The binder covers a patch of helices and neighboring loops on the Salmonella reactive intermediate/imine deaminase. It is a 92-residue minibinder that meets this surface mostly with side chains from its β-strands. All structures and binding outcomes described here come from computation, not measurement.

Target sequence: MNVIINSPDAPAAVGPYVQAVKANGFIFVSGCIPLEPETNTLCPGGIKEQTRRVMMNLQAVLNADGLKFSHIVKTTCFIRDMNEFPEFNEVYESFFNGQFPARSCIEVCRLPRDALVEIEAIVSQ

Starting binder sequence: EKYTLDVDSFDNLENATLTVTDKDGKSKTLKVDPADIEEAGHYAIVQIEKDKRRYTVYLEKKTKKAWVLASEVRPDGSTKAIGSGKVTVRRR

In silico complex, binder last:
Amino acid sequence: MNVIINSPDAPAAVGPYVQAVKANGFIFVSGCIPLEPETNTLCPGGIKEQTRRVMMNLQAVLNADGLKFSHIVKTTCFIRDMNEFPEFNEVYESFFNGQFPARSCIEVCRLPRDALVEIEAIVSQ
Amino acid sequence: EKYTLDVDSFDNLENATLTVTDKDGKSKTLKVDPADIEEAGHYAIVQIEKDKRRYTVYLEKKTKKAWVLASEVRPDGSTKAIGSGKVTVRRR
């Protein structure tokens, strides 16, 4: 039986998806983009500001089920410009205590709302 | 709303307080419970829930910058995000 996770402290799902699904001890978190939770509008700023907003939105989804960044086992990161990877990476790593999840990071032509970054996660309790 | 986080130390948030000032200039000060502090890398993440409100503060300890998400707590226990923004951080 799959359990839907919905955090009102993260941007509401505005399409045919949920914020996360819990199944068989894993939580599959939909790609977070840097939307402000209260308005569902894109966070202003560049890659550092938008990555921070994504990580905070991800934290809100984790928190809805009592989970922390240390429970993430895999992230998939989508960025618009690989030349910005060092700045993206600086903010991303700042949310982990030296134990990092497995990760893929790829450059994409476009993300929803013209976001600079999107991150999805697989989480284990 | 405007938000101020007062700390005695950036390495120990034991006596930290969050002051919330509304549009009319009316303020209330909320104490941080050490049990509600989560360390996540270079961030301290603090949740304070009082008077049908929840405030989640993300303090970046290296730069001393902070951000907040404010939510309204409804009678059924559900929440709704009502504000976000930067937090003024002061050391006592």
């Amino acid at each position: 039986m799959n359990v839907i996770i919905n955090s009102p402290d993260a941007p509401a799902a505005v399409g045919p998806y949920v914020q996360a699904v819990k199944a068989n001890g894993f939580i599959f978190v939909s790609g977070c983009i840097p939307l402000e939770p209260e308005t569902n509008t894109l966070c202003p700023g560049g890659i550092k500001e938008q990555t921070r907003r994504v990580m905070m939105n991800l934290q809100a989804v984790l928190n809805a089920d009592g989970l922390k960044f240390s429970h993430i086992v895999k992230t998939t990161c989508f960025i618009r410009d690989m030349n910005e990877f060092p700045e993206f990476n600086e903010v991303y790593e700042s949310f982990f205590n030296g134990q990092f999840p497995a990760r893929s990071c790829i450059e994409v032509c476009r993300l929803p709302r013209d976001a600079l970054v999107e991150i999805e996660a697989i989480v284990s309790q | 709303e405007k938000y101020t986080l007062d700390v005695d130390s950036f390495d120990n948030l034991e006596n930290a307080t969050l002051t919330v000032t509304d549009k009319d200039g009316k303020s209330k000060t909320l104490k941080v419970d050490p049990a509600d502090i989560e360390e996540a890398g270079h961030y301290a993440i603090v949740q304070i829930e009082k008077d049908k409100r929840r405030y989640t503060v993300y303090l970046e300890k290296k730069t001393k910058k902070a951000w907040v998400l404010a939510s309204e707590v409804r009678p059924d226990g559900s929440t709704k995000a009502i504000g976000s923004g930067k937090v003024t951080v002061r050391r006592r």

The helical part of the patch includes target R52, M56, Q59, N63, F69, S94 and F95, while the loops contribute P8, D9, E36, P37, E38, K68 and N97. Each variant is made from, and compared with, the template, meaning the best design so far. Replacements always refer to the binder.

## E39R/S71F/K80I

Binder S71, on strand 7, hydrogen bonds to target D9, while binder E39 and K80 only graze target N97 and P8, respectively. With these replacements, affinity will probably fall sharply. The variant has no reliable docked structure. Phenylalanine cannot supply serine's hydrogen bond and needs much more room, but any of the three changes could be responsible.

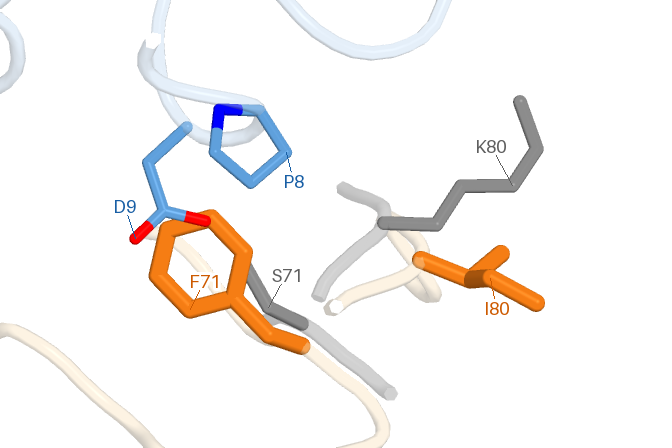
S71F and K80I near target P8 and D9, with the variant laid onto the template's pose, old side chains in gray, new ones in orange and target residues in blue. Dashes in these pictures mark polar contacts in a single prediction; the description keeps to bonds found in a majority of the models.

## K80Y

Binder K80, on strand 8, makes only marginal contact with target P8. The tyrosine variant is predicted to bind more weakly than the template. Its placement on the target is uncertain, and so small an original contact does not explain the loss.

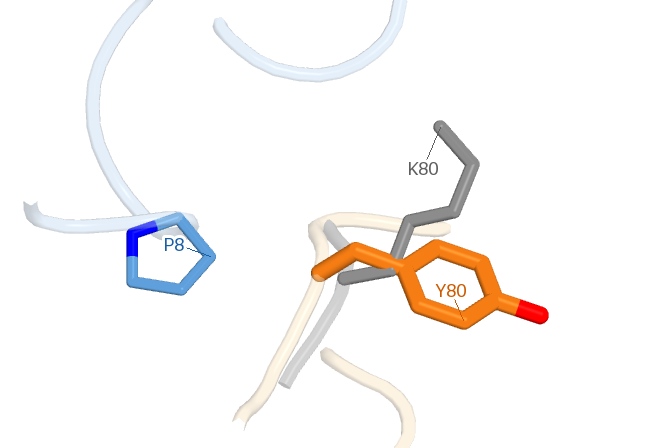
K80Y beside target P8.

## E39D/R54I/Y58N

On strand 6, binder R54 forms a salt bridge with target D9, and binder Y58 lies against target M56 and Q59, hydrogen bonding to the latter. Binder E39 brushes target N97. In this variant, the modelled interaction is greatly weakened. No dependable binding mode emerges. Removing both a charge partner for the aspartate and a broad aromatic surface is a plausible cause, though their effects cannot be separated.

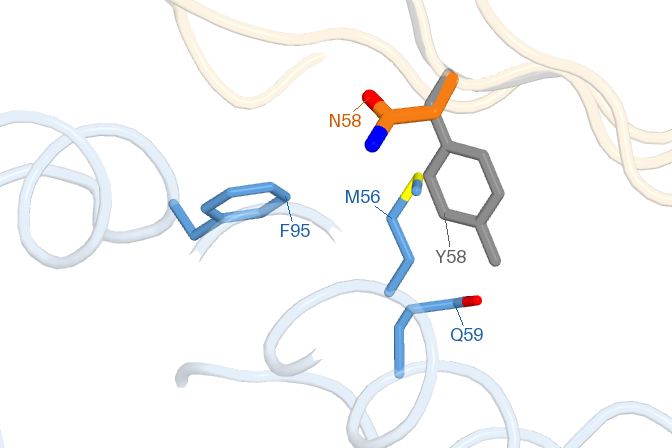
Y58N near target M56, Q59 and F95, with the variant laid onto the template's pose.

## S71P

This replacement changes only binder S71, the hydrogen-bond partner of target D9. It amounts to a major downgrade in predicted binding. The complex cannot be modelled with confidence. Proline has neither a hydroxyl nor a backbone NH and fits poorly within a β-strand, so the cost could come from the lost bond, a distorted strand or both.

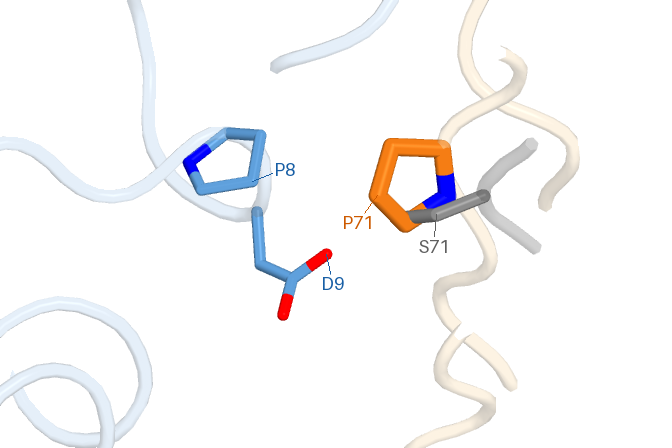
S71P beside target P8 and D9.

## A40T/G41A/W67E

Binder A40 rests on target F69, the backbone of binder G41 hydrogen bonds to target N97, and binder W67 lies against target R52. The takeaway is that computed binding deteriorates severely. No convincing pose is found. Glutamate might seem a natural partner for arginine, but it gives up tryptophan's broad packing face, and the other two replacements add bulk where space may be short. The variant does not show which matters most.

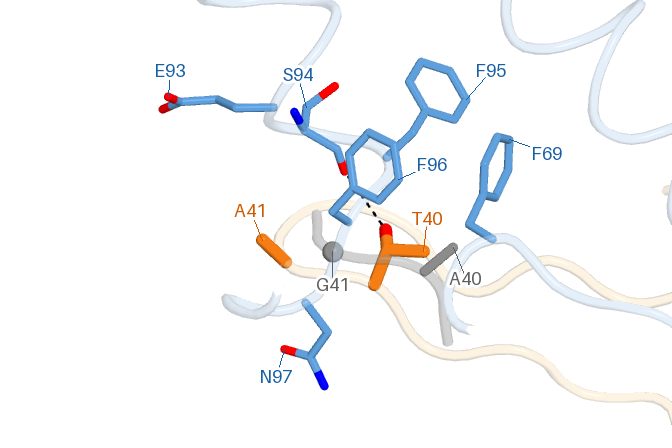
A40T and G41A near target F69, S94, F95 and N97.

## E38K/E39R/A40R

On strand 4, binder E38 packs against target K68 and forms a salt bridge with it, binder E39 skims target N97, and binder A40 contacts target F69. Predicted binding drops far below that of the template. The variant has no trustworthy pose. Three consecutive positive residues may be repelled by the target lysine, and arginine may not fit where alanine sits.

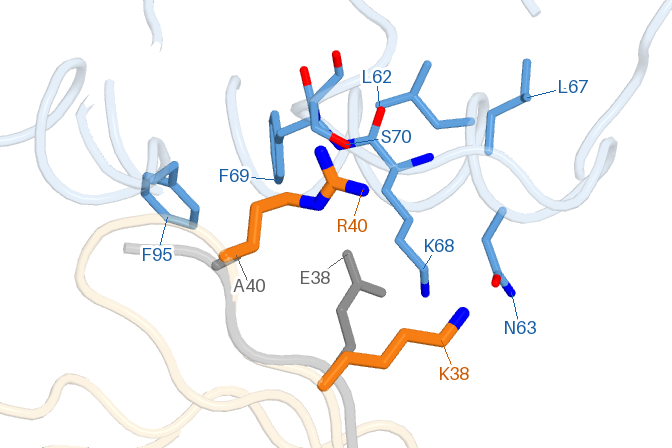
E38K and A40R near target K68 and F69, with the variant laid onto the template's pose.

## S84T

Binder S84, on strand 8, hydrogen bonds to target E36 and E38. With threonine here, affinity is expected to increase. T84 keeps those bonds and also packs against target P37, although binder T79 loses its contact with target P8. The likely benefit is that threonine retains the hydroxyl while adding a methyl group suited to the proline ring, and it also favors β-strands. The variant becomes the template.

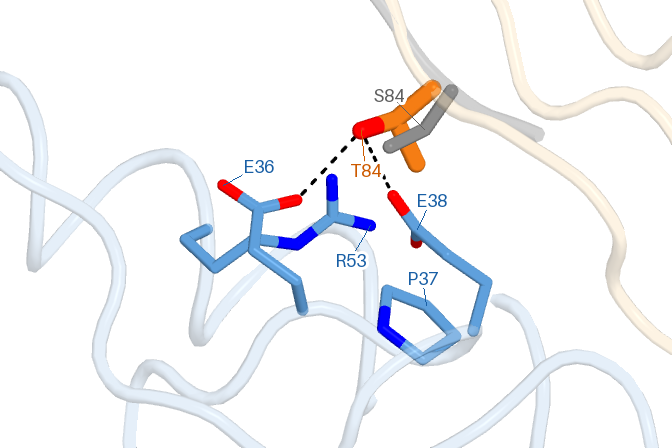
S84T among target E36, P37, E38 and R53.

## Y43F

In the current template, binder Y43 on strand 5 packs against target S94 and F95 and hydrogen bonds to target R52. The phenylalanine variant binds less strongly in the prediction. Its ring still meets target S94 and F95, but the bond to R52 disappears with the hydroxyl. This suggests that a ring of this size is worth more when it also makes a polar contact.

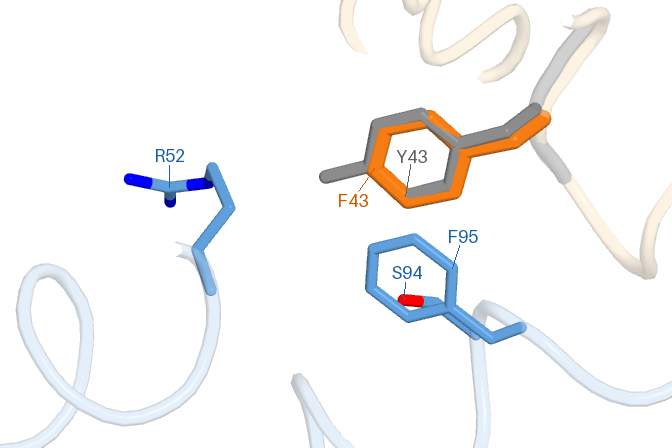
Y43F beside target R52, S94 and F95.

## Y43W

The same binder tyrosine, bonded to target R52 and resting on S94 and F95, now becomes tryptophan. The modelled interaction is strengthened. W43 packs against target R52 and M56 as well as S94 and F95, and it hydrogen bonds to S94. The indole probably covers more of the helical surface while its NH supplies a polar contact that phenylalanine cannot. Y43W joins S84T in the template.

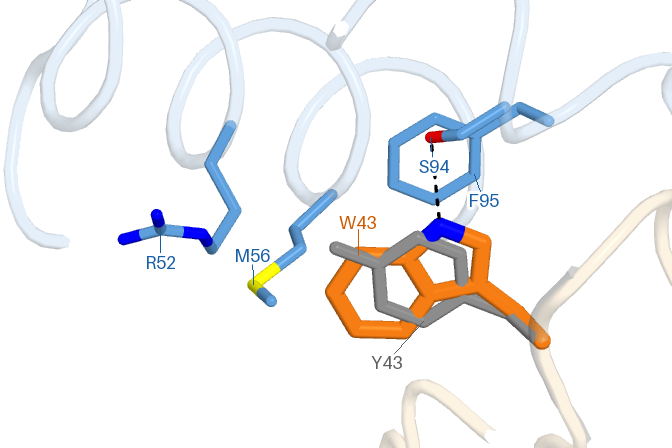
Y43W among target R52, M56, S94 and F95.

## G41A

Binder G41 sits in a loop and, in this template, lightly touches target S94 through N97. Alanine here is a steep downgrade for expected binding. The variant does not dock reliably. The loop may need a backbone conformation that favors glycine, or there may be no room for a methyl group. This replacement alone could account for the earlier A40T/G41A/W67E result, although that variant has a different template.

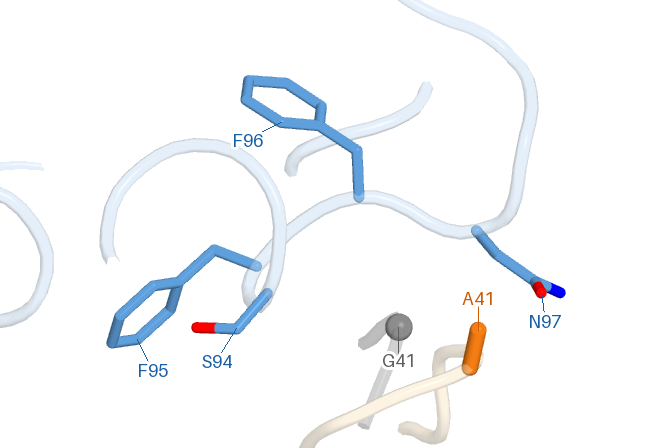
G41A beside target S94, F95, F96 and N97.

## A81D

Binder A81, on strand 8, nestles against target P37 and E38. The upshot of introducing aspartate is a large loss of predicted binding. No well-defined complex results. A small nonpolar contact gives way to a negative charge beside target E38 and near D9, so repulsion and the cost of burying a carboxylate are likely reasons.

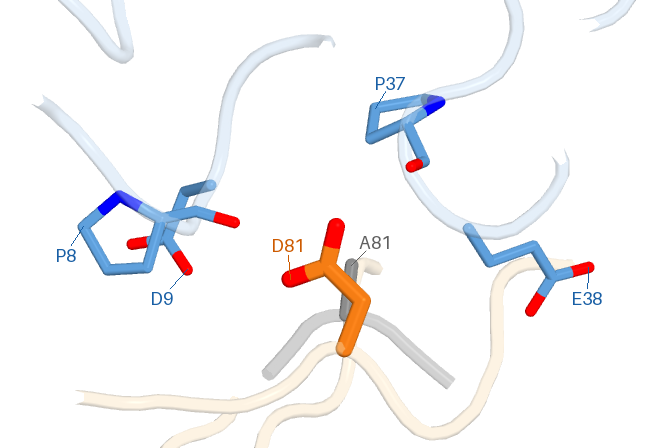
A81D near target P8, D9, P37 and E38.

## E38L/R54L/E60Q

In the template, binder E38 packs against target K68, binder R54 pairs with target D9, and binder E60 just reaches target S94. Computed binding is much poorer with these replacements. The binder's position is left unresolved. As in the R54I variant, the aspartate loses its positive partner, but the accompanying changes again prevent a firm attribution.

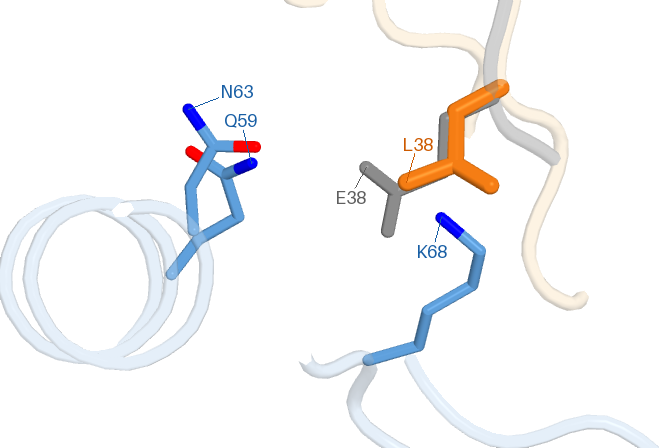
E38L near target Q59, N63 and K68, with the variant laid onto the template's pose.

## Q47F/R54K/G83L

Binder Q47, on strand 5, now has only a glancing contact with target N63. Binder R54 makes the salt bridge to target D9, and binder G83 grazes target E38. With this combination, affinity will probably rise. F47 packs against target N63, K54 preserves the salt bridge, and L83 remains at the fringe of target E38. The new aromatic contact could help, as could replacing a flexible glycine within a strand, but no replacement is tested alone. All three pass into the template.

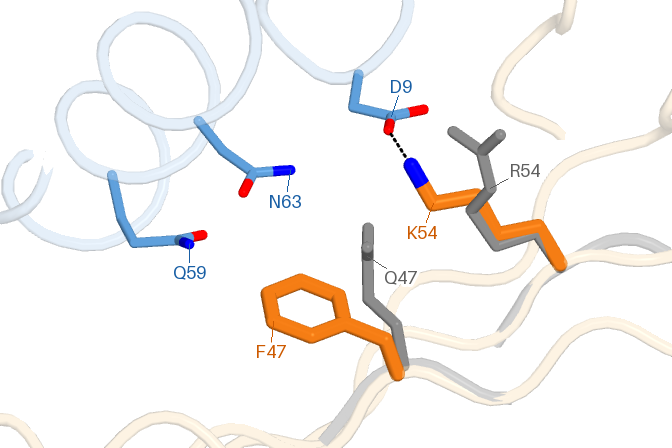
Q47F and R54K near target D9, Q59 and N63.

## I82V

Binder I82, on strand 8, scarcely contacts target E38. The valine variant is predicted to bind about as strongly as the template. V82 is just as peripheral, and both side chains are β-branched, which probably makes the missing carbon unimportant. The template keeps isoleucine.

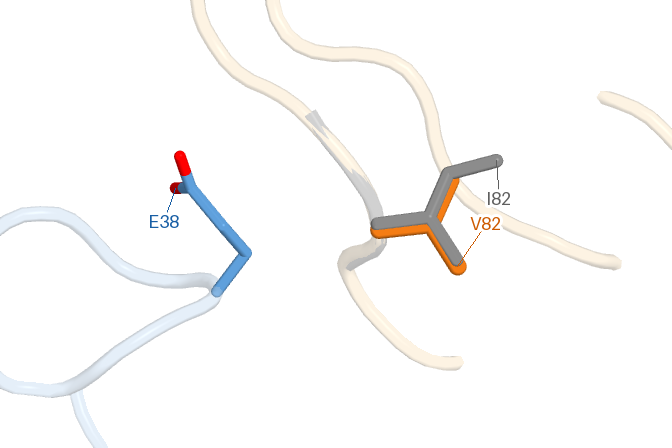
I82V beside target E38.

## A44S/I82V/L83G

Binder A44, on strand 5, has no consistent target contact, and binder I82 and L83 only skirt target E38. In this variant, the predicted interaction is drastically weakened. There is no credible pose, and the original contacts offer little explanation. I82V is neutral alone and earlier templates dock with G83, so A44S or the combination may disturb the binder's own structure.

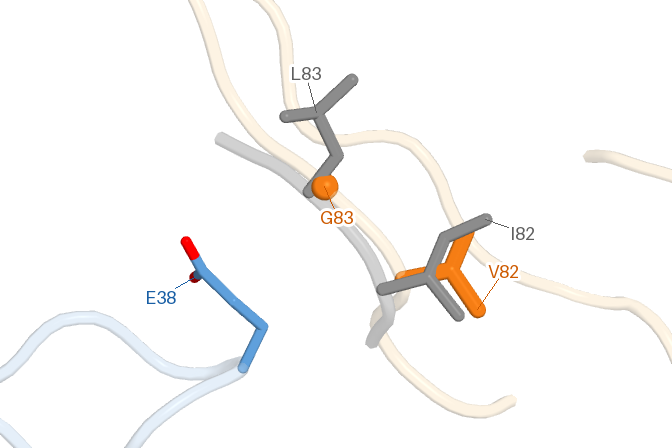
L83G and I82V near target E38, with the variant laid onto the template's pose.

## I45L/K54N/S71N

Binder I45 packs against target Q59, while binder K54 and S71 hold target D9 through a salt bridge and a hydrogen bond. Together, the replacements are a severe setback for computed binding. The docking is too uncertain to read contacts from. Asparagine lacks lysine's charge and is bulkier than serine, so the arrangement around the aspartate may break down, though I45L could also contribute.

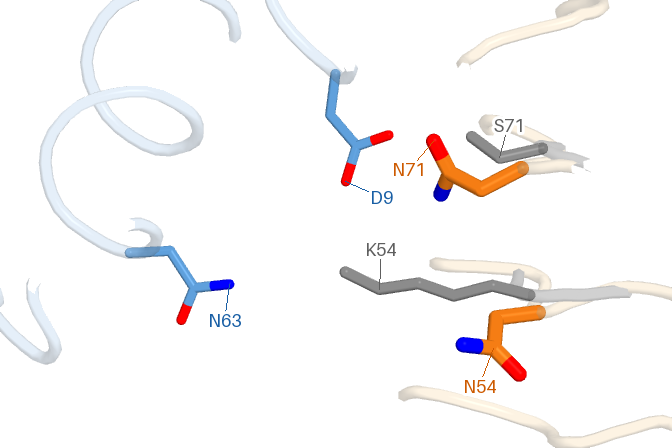
S71N and K54N near target D9 and N63, with the variant laid onto the template's pose.

## Y58F

Binder Y58 lies against target M56 and Q59, with a hydrogen bond to Q59. The result of this replacement is that predicted binding declines. F58 retains the packing but loses the bond. The hydroxyl therefore appears useful, and this site seems to suit a ring with a polar group.

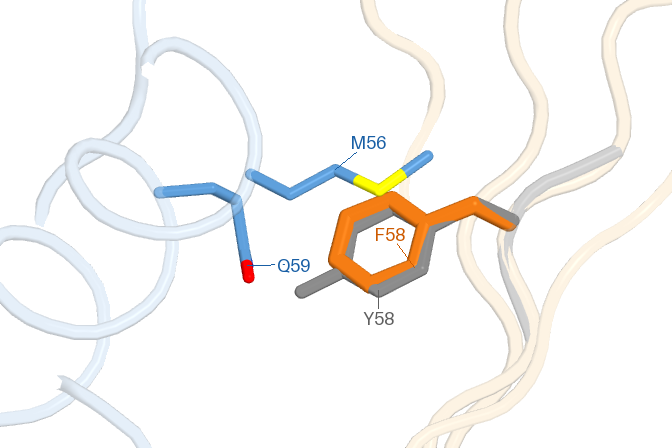
Y58F beside target M56 and Q59.

## E60A

Binder E60, on strand 6, makes only fleeting contact with target S94. Modelled binding weakens relative to the template. A60 has no persistent target contact, while binder G41 regains its backbone hydrogen bond to target N97. These small shifts do not readily explain the decline.

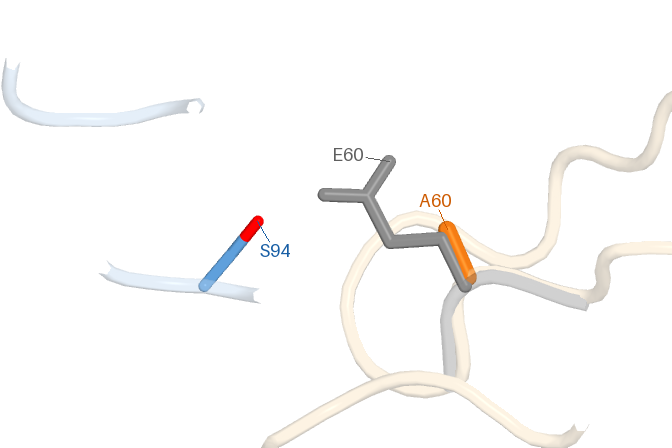
E60A beside target S94.

## L69F

Binder L69, on strand 7, packs against target D9 and P37. With phenylalanine here, affinity is expected to decrease greatly. The new ring still touches both residues, but binder S71 loses its hydrogen bond to target D9 and binder A81 loses contact with target P37. The larger side chain probably pushes these target loops away from the neighboring binder residues.

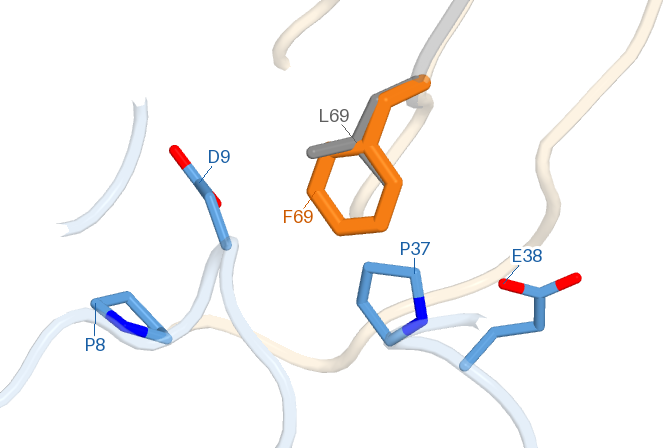
L69F near target P8, D9, P37 and E38.

## The best design and what the target wants

The best design carries Y43W/Q47F/R54K/G83L/S84T. It is predicted to bind far better than the starting binder, and its interface is modelled with confidence.

Final binder sequence: EKYTLDVDSFDNLENATLTVTDKDGKSKTLKVDPADIEEAGHWAIVFIEKDKRKYTVYLEKKTKKAWVLASEVRPDGSTKAILTGKVTVRRR

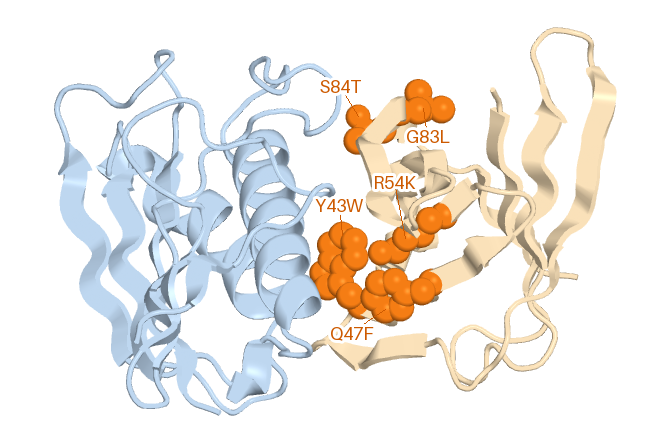
The final complex, with the target in pale blue, the binder in pale orange and the side chains that differ from the start as orange spheres.

Against the target helices, the predictions favor aromatic side chains that can also hydrogen bond. Binder W43 covers target R52, M56, S94 and F95, and binder Y58 engages target M56 and Q59; phenylalanine is a poorer choice at either position. Binder W67, I45 and F47 extend the packing across target R52, M56, Q59 and N63, although their individual contributions are untested. At the edge, binder E38 and A40 meet target K68 and F69, and binder H42 makes a backbone hydrogen bond with target S94.

At the acidic target loops, the predictions favor compact side chains and complementary polar groups. Target D9 is best served in these variants by a positive residue at binder position 54 and serine at 71. Target E36, P37 and E38 suit threonine at binder position 84, with alanine at 81 and leucine at 69 packing against the proline.

The computed results argue against replacing binder G41, putting proline at 71, adding a negative charge at 81 or enlarging 69 to phenylalanine. They also favor keeping binder K80 and E60, since even residues with little target contact can matter to predicted binding.